The target is the ribonuclease P protein component from Thermodesulfobacteriales.

Target sequence: MSRVSGPHEYPVRTQDSEEPAPQGALATHGLKDLKGEGLSRAERLSRKRDFERVFRKGKRMDLPYLRVVYAPNEFPFRRIGFAVSKKVGKAVVRNRIKRLLREVFRRNKDLFPPGCDLVFIPRREILRLGPEELARELARAFGKRC

Starting minibinder: PEEIEEKIQTLLQEAEEKFYRKADDDDDEEDDPIYYVIKMLMMEIKEAIKKKENPEEALKLAELVLEIL

Co-folded model of the target and the binder:
């Protein structure tokens, strides 16, 4: 395993060896991100009925630059969703905020109540916080383990 | 008191104006169904006012909707 970043300037590779694959086809689909990378489709809240339930019945927790509304679900795992206002910024900015929040959730799941659906409502300024600082704020709010 | 219901109606009217004013922005919403949720919440607030149920909760819900809008 050379420097791991081997010949696939794209950080692609795992399998192979001789010929990475049928030519062209591999380049067309990029990197076969079929799944696997912490895909959280099951952990993602997407149905409007679930969002409505969380907003109607959920508890509200206010943090700097972030509001979290959460309610129990019927699954053995947590699910997250986002409500990012368009006044926060254009899609690039809103997606960056979602990425930050997904990273924090993924690395810190045990900070959140188990078996809950959580909706994150960020403000623009949340990007002033790094992931570690945001995790500390969440720990203070939910678990008091800071 | 009745002041809470008047405030809710004011907030709801403001939310409806903002909601329809933003209808022109077509973003990729597959990962963010926020406008569907706001629409449903505004309907819930209207029903709560009509039935005179839980005005304090309807007020908090209206404030949340405006925060998102």
């Amino acid at each position: 395993m050379s420097r791991v970043s081997g010949p696939h300037e794209y950080p692609v590779r795992t399998q192979d060896s001789e010929e990475p694959a049928p030519q062209g086809a591999l380049a067309t689909h990029g990197l076969k991100d079929l799944k696997g990378e912490g895909l959280s489709r099951a952990e993602r809240l997407s149905r409007k009925r679930d969002f409505e339930r969380v907003f109607r019945k959920g508890k509200r927790m206010d943090l700097p630059y972030l509001r979290v509304v959460y309610a129990p679900n019927e699954f053995p795992f947590r699910r997250i969703g986002f409500a990012v206002s368009k006044k926060v910024g254009k899609a690039v900015v809103r997606n960056r905020i979602k990425r930050l929040l997904r990273e924090v959730f993924r690395r810190n799941k045990d900070l959140f109540p188990p078996g809950c659906d959580l909706v994150f409502i960020p403000r623009r300024e949340i990007l002033r916080l790094g992931p570690e600082e945001l995790a500390r704020e969440l720990a203070r709010a939910f678990g008091k383990r800071c | 008191p009745e002041e809470i219901e008047e405030k809710i109606q004011t907030l709801l009217q403001e939310a409806e104006e903002k909601f329809y004013r933003k209808a022109d922005d077509d973003d990729d919403e597959e990962d963010d169904p926020i406008y569907y949720v706001i629409k449903m919440l505004m309907m819930e607030i209207k029903e709560a006012i009509k039935k005179k149920e839980n005005p304090e909760e309807a007020l908090k819900l209206a404030e949340l909707v405006l925060e998102i809008l």

All structures and binding effects here are computed predictions, not measurements.

## Candidate 1

Bearing the L69F replacement, the binder is predicted to bind less strongly. Its last residue becomes aromatic, but neither version has a reliable placement on the target, so contacts cannot explain the loss. The starting design remains the current lead.

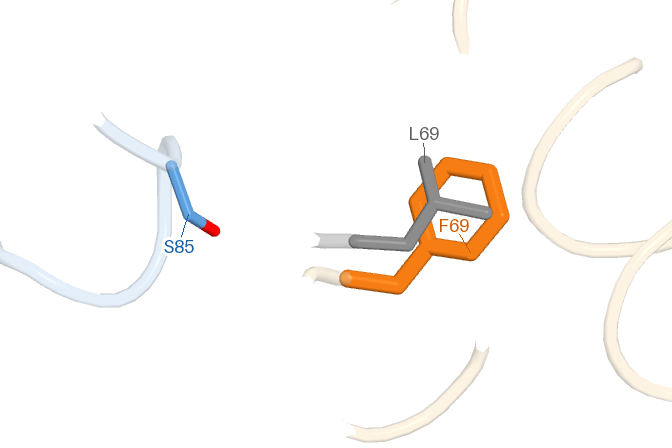
L69F beside target Ser85, with the old side chain gray, the new one orange and the target blue. These views use one predicted model apiece and draw its polar contacts as dashes; the description keeps to bonds found in a majority of the models.

## Candidate 2

Predicted affinity for the D25Q+D31M+V37R+M40Y variant goes down. The binder loses acids in a loop and helix 2, while that helix gains a positive charge and an aromatic ring. Its binding mode is still unresolved, leaving the cause unknown, and the set is dropped.

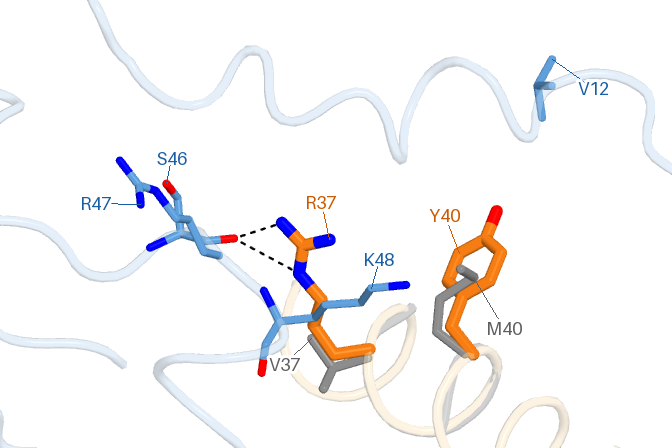
V37R and M40Y near target Val12, Ser46, Arg47 and Lys48, with the old binder laid onto the new pose.

## Candidate 3

D27S+D31P+D32E+L61N appears to have little effect on predicted binding. The set alters the binder's acidic stretch leading into helix 2 and makes a helix 3 leucine polar. No dependable interface emerges, and nothing is kept.

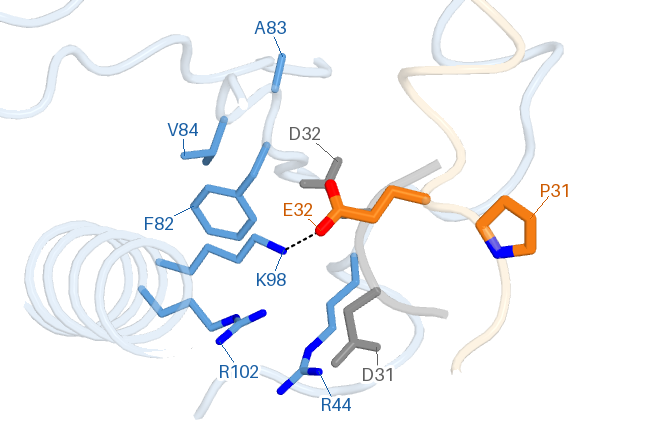
D32E and D31P with target Arg44, Phe82, Lys98 and Arg102.

## Candidate 4

Applied to the current lead, D27E is roughly binding-neutral in the prediction. The binder's loop acid lengthens but keeps its charge. Placement stays uncertain, and the replacement is set aside.

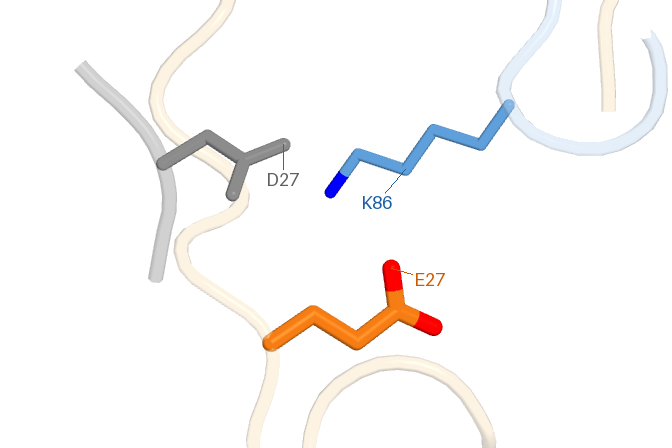
D27E near target Lys86, with the old binder superimposed on the new pose.

## Candidate 5

Bearing I34L+L61R+L64Q+L69E, the binder is expected to bind less strongly. Alongside a conservative swap in helix 2, leucines in helix 3 and the tail become polar or charged. There are no trustworthy contacts to interpret, and the starting design stays.

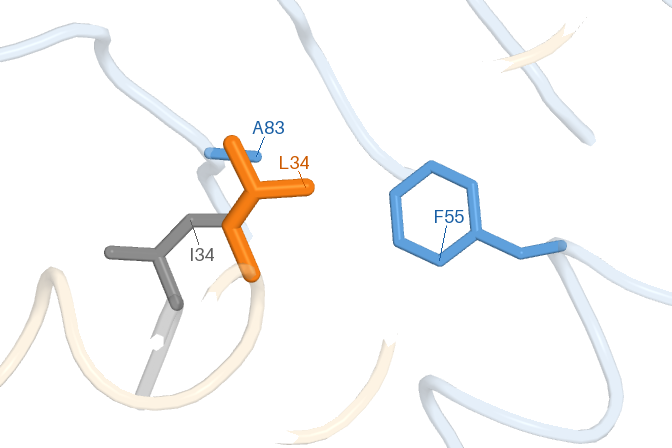
I34L with target Phe55 and Ala83.

## Candidate 6

Predicted affinity for the P33L variant goes up sharply. The binder now takes a defined position, with Leu33 in helix 2 resting against target Arg47, Lys48 and Phe51. Leucine plausibly suits the aromatic ring and the hydrocarbon stems of the basic side chains, and removing proline may also steady the helix. This candidate becomes the current lead.

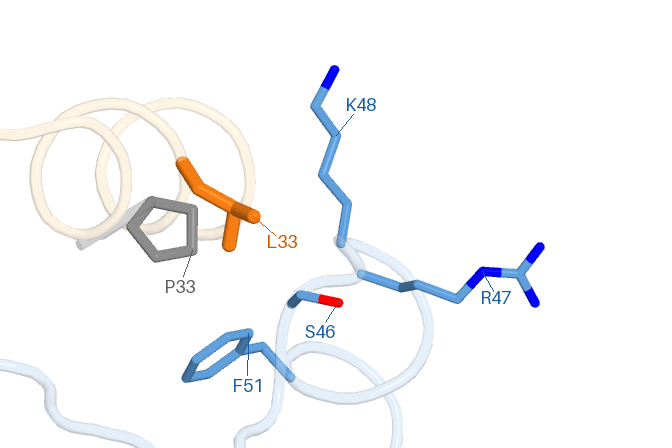
P33L among target Ser46, Arg47, Lys48 and Phe51.

## Candidate 7

L33D+I34F+L64S+E67H appears to impair predicted binding severely. In the current lead, binder Leu33 meets target Arg47, Lys48 and Phe51, and binder Ile34 meets target Phe51, Phe55 and Ala83. From helix 3, binder Leu64 covers target Phe55 and Arg60, while binder Glu67 forms a salt bridge with target Arg67.

The variant no longer has a reliable binding mode. Losing hydrophobic contacts and a charge pair together is a likely cause, though no single replacement can be blamed. All are discarded.

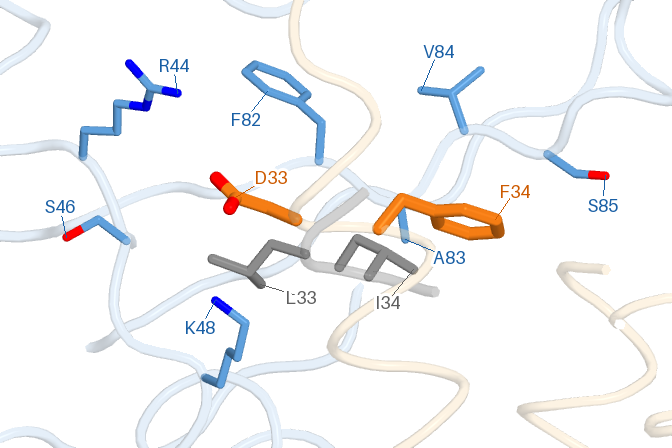
I34F and L33D with target Arg44, Ser46, Lys48 and Phe82 through Ser85.

## Candidate 8

Applied to the current lead, V37T is computed to be about binding-neutral. Binder Val37 in helix 2 lies against target Lys48, Phe51, Glu52 and Phe55, and threonine keeps all but Lys48. Its similar branched shape probably explains the tolerance. Valine stays.

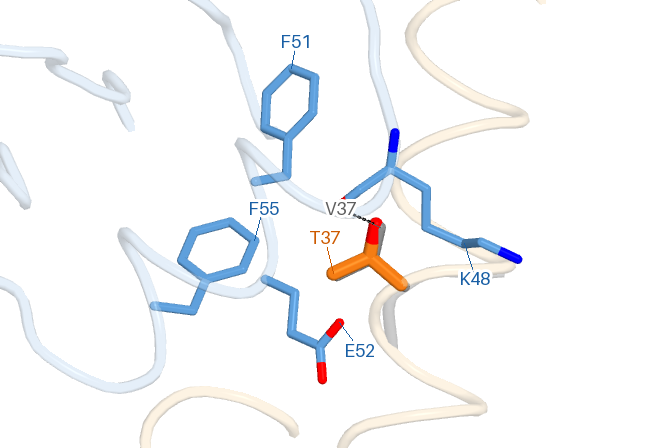
V37T facing target Lys48, Phe51, Glu52 and Phe55.

## Candidate 9

Bearing K60G, the binder has essentially unchanged predicted binding strength. Lysine and glycine at this helix 3 position both give a backbone hydrogen bond with target Arg60, suggesting that the lysine side chain adds little. The replacement is not adopted.

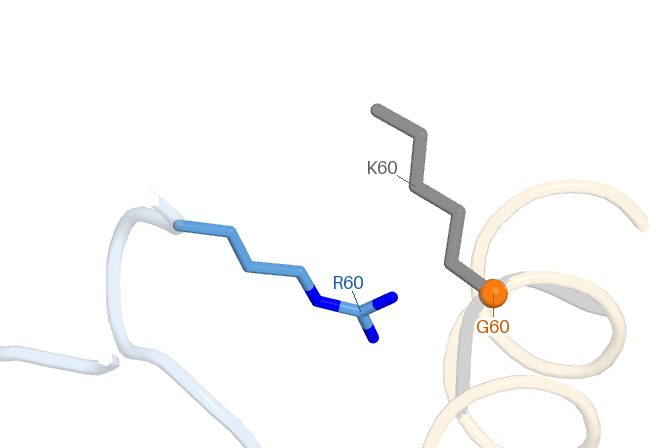
K60G beside target Arg60.

## Candidate 10

Predicted affinity for the A23K variant stays about the same. Binder Ala23, in a loop, only grazes target Lys86, and the new lysine finds no lasting partner. Binder Met40 settles against target Glu52 without evident benefit. The current lead stands.

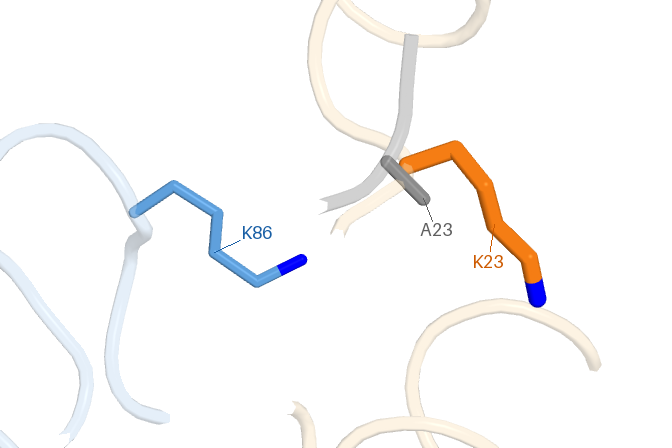
A23K with target Lys86.

## Candidate 11

Q13R+Y36R+E44F+L64I appears to weaken modelled binding. Binder position 13, in helix 1, stays out of contact. Binder Arg36 still lies against target Lys48, now placing positive charges together, and binder Ile64 retains target Phe55 and Arg60. In helix 2, binder Phe44 keeps contact with target Arg56 but gives up glutamate's salt bridge to it, while removing a like charge near target Glu52.

Elsewhere, binder Glu30 trades its contacts with target Phe51 and Phe82 for a salt bridge to target Arg102, and binder Met40 gains target Lys48 and Glu52. The losses may outweigh the gains, but the effects cannot be separated. The set is dropped.

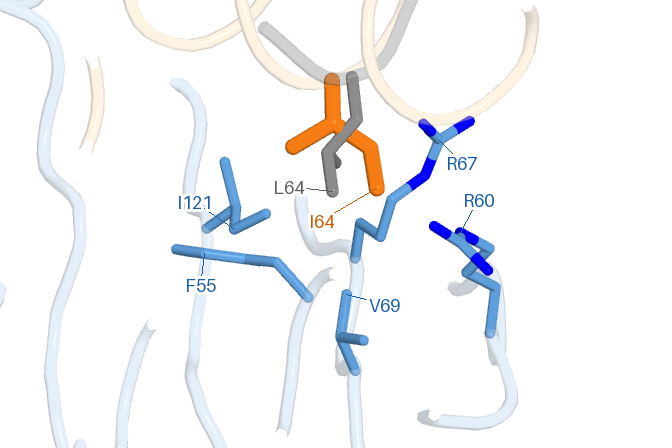
L64I among target Phe55, Arg60, Arg67, Val69 and Ile121.

## Candidate 12

Applied to the current lead, E3P+D25E+M40S+E44W is predicted to favor binding. Binder positions 3 (helix 1) and 25 (loop) have no persistent target partner before or after. In helix 2, binder Met40 only brushes target Glu52, whereas Ser40 hydrogen bonds to target Lys48 and Glu52. Binder Trp44 lies against target Arg56, shedding both the old salt bridge and the like charge near target Glu52.

Target Arg56 also gains packing from binder Leu41 and a salt bridge from binder Glu57, while binder Ile34 leaves target Phe55. The new hydrogen bonds and fuller engagement of that arginine plausibly help, although no replacement is tested alone. The whole set is carried forward as the current lead.

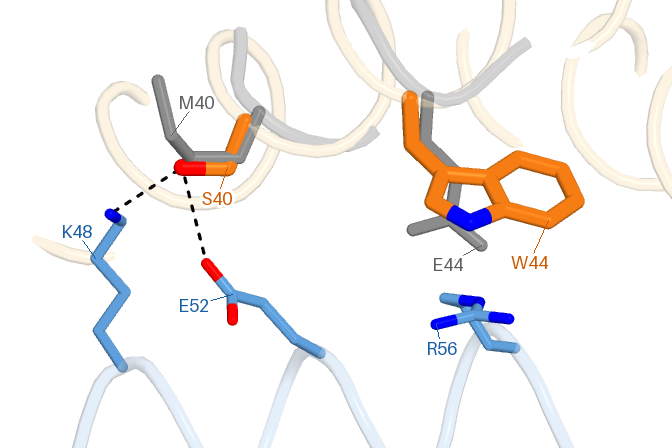
E44W and M40S with target Lys48, Glu52 and Arg56.

## Candidate 13

Bearing D28N+V37A+L64F+L69E, the binder is predicted to bind far less strongly. Neutralizing the binder's loop residue Asp28 removes its salt bridge to target Lys98. The smaller binder Ala37 loses target Lys48 and Phe55. Binder position 69 skims target Ser85 and Lys87 either way.

Binder Phe64 adds target Val69 to leucine's contacts, and binder Ile34 and Ile38 gain target Phe55. However, binder Lys60, Leu61 and Glu67 lose their respective interactions with target Arg60, Phe55 and Ile121, so the larger ring may be disturbing helix 3. Any of these losses could contribute, and the set is rejected.

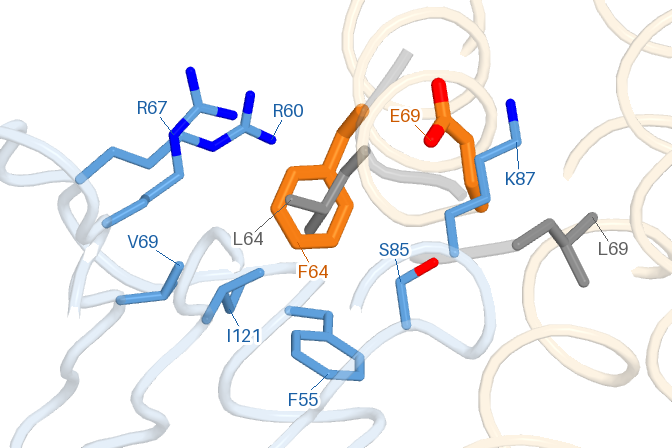
L64F and L69E with target Phe55, Arg60, Val69, Ser85, Lys87 and Ile121.

## Candidate 14

Predicted affinity for the K51R variant stays about level. Neither side chain at this helix 2 position engages the target, which fits the result. Lysine is retained.

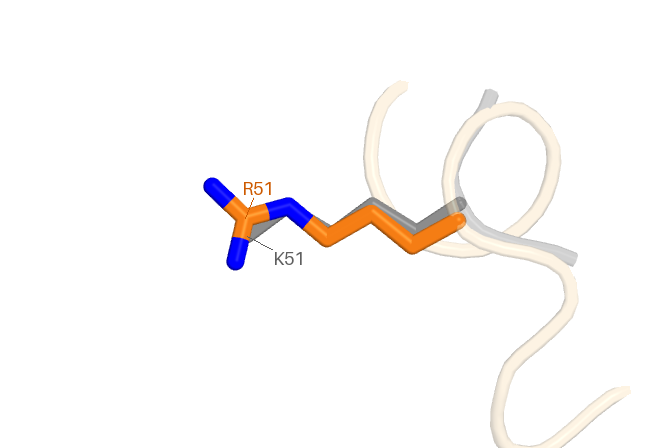
K51R, with no target residue close enough to draw.

## Candidate 15

D28E appears to impair computed binding. Binder Asp28 pairs with target Lys98, but glutamate hydrogen bonds to target Asn95 instead. Binder Glu30 also loses its hydrogen bond to the backbone of target Phe82. Since charge is unchanged, side-chain length seems to matter in this loop. Aspartate stays.

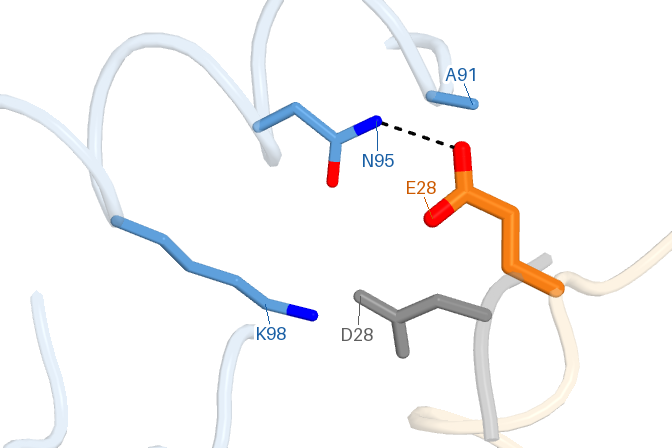
D28E near target Ala91, Asn95 and Lys98.

## Candidate 16

Applied to the current lead, D27F+D28Y+L64A+E67A strongly disfavors binding in the prediction. Binder Phe27 loses aspartate's salt bridges to target Lys86 and Arg94. Binder Tyr28 exchanges the bridge to target Lys98 for contact with target Ala91 and Asn95, including a hydrogen bond to the latter. Binder Ala64 scarcely reaches target Phe55, and binder Ala67 touches target Arg67 without pairing charges.

The binder shifts, losing hydrogen bonds with target Phe82 and Arg60. Removing both charge pairs and hydrophobic bulk probably explains the decline, and the set is discarded.

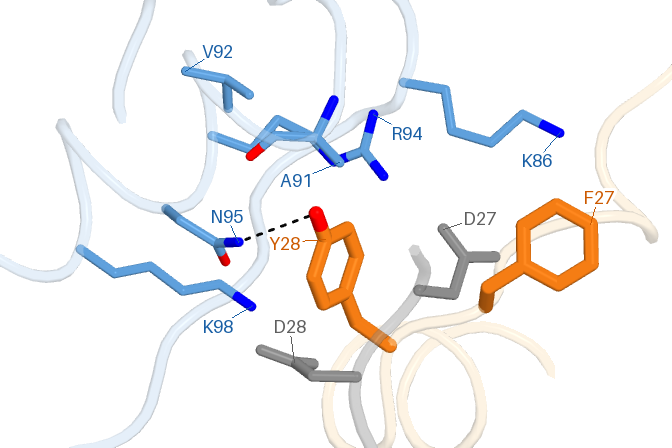
D28Y and D27F with target Lys86, Ala91, Arg94, Asn95 and Lys98.

## Final design

The best design is candidate 12, carrying E3P+D25E+P33L+M40S+E44W relative to the start. Its predicted binding is far better, and its interface is modelled with confidence.

Final sequence: PEPIEEKIQTLLQEAEEKFYRKADEDDDEEDDLIYYVIKSLMMWIKEAIKKKENPEEALKLAELVLEIL

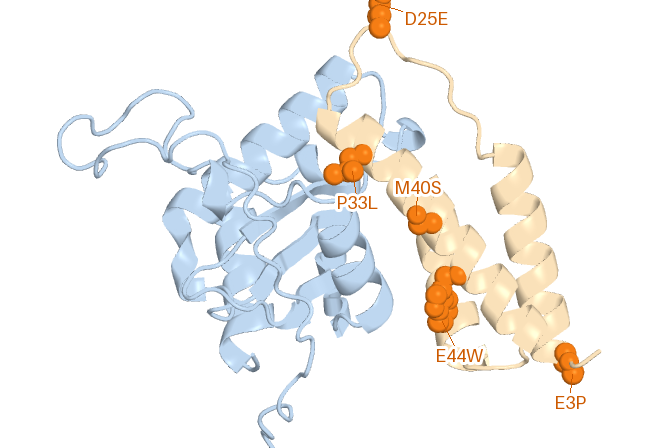
The final complex, with the target pale blue, the binder pale orange and side chains that differ from the start as orange spheres.

## What this target wants

The predictions favor a hydrophobic face over target Phe51, Phe55, Ala83 and Ile121, supplied by binder Leu33, Ile34, Val37, Leu41, Leu61, Leu64 and Ile68. Leucine at binder position 33 is the only gain shown in isolation, and position 37 accepts valine or threonine. Every candidate replacing binder Leu64 fares worse, though always alongside other replacements.

Around that face, the favored design meets the target's basic residues with acids. Binder Asp24, Asp27, Asp28, Glu30 and Asp31 engage the patch of target Lys86, Arg94 and Lys98, while binder Glu57 and Glu67 pair with target Arg56 and Arg67, respectively. A small hydroxyl side chain at binder position 40 and tryptophan at 44 are supported only as part of a group.

The predictions argue against lengthening binder Asp28, and against combinations that strip away these acids while shrinking the hydrophobic face or making it polar. The single replacements tried at the binder's peripheral positions 23 and 51 offer no predicted gain.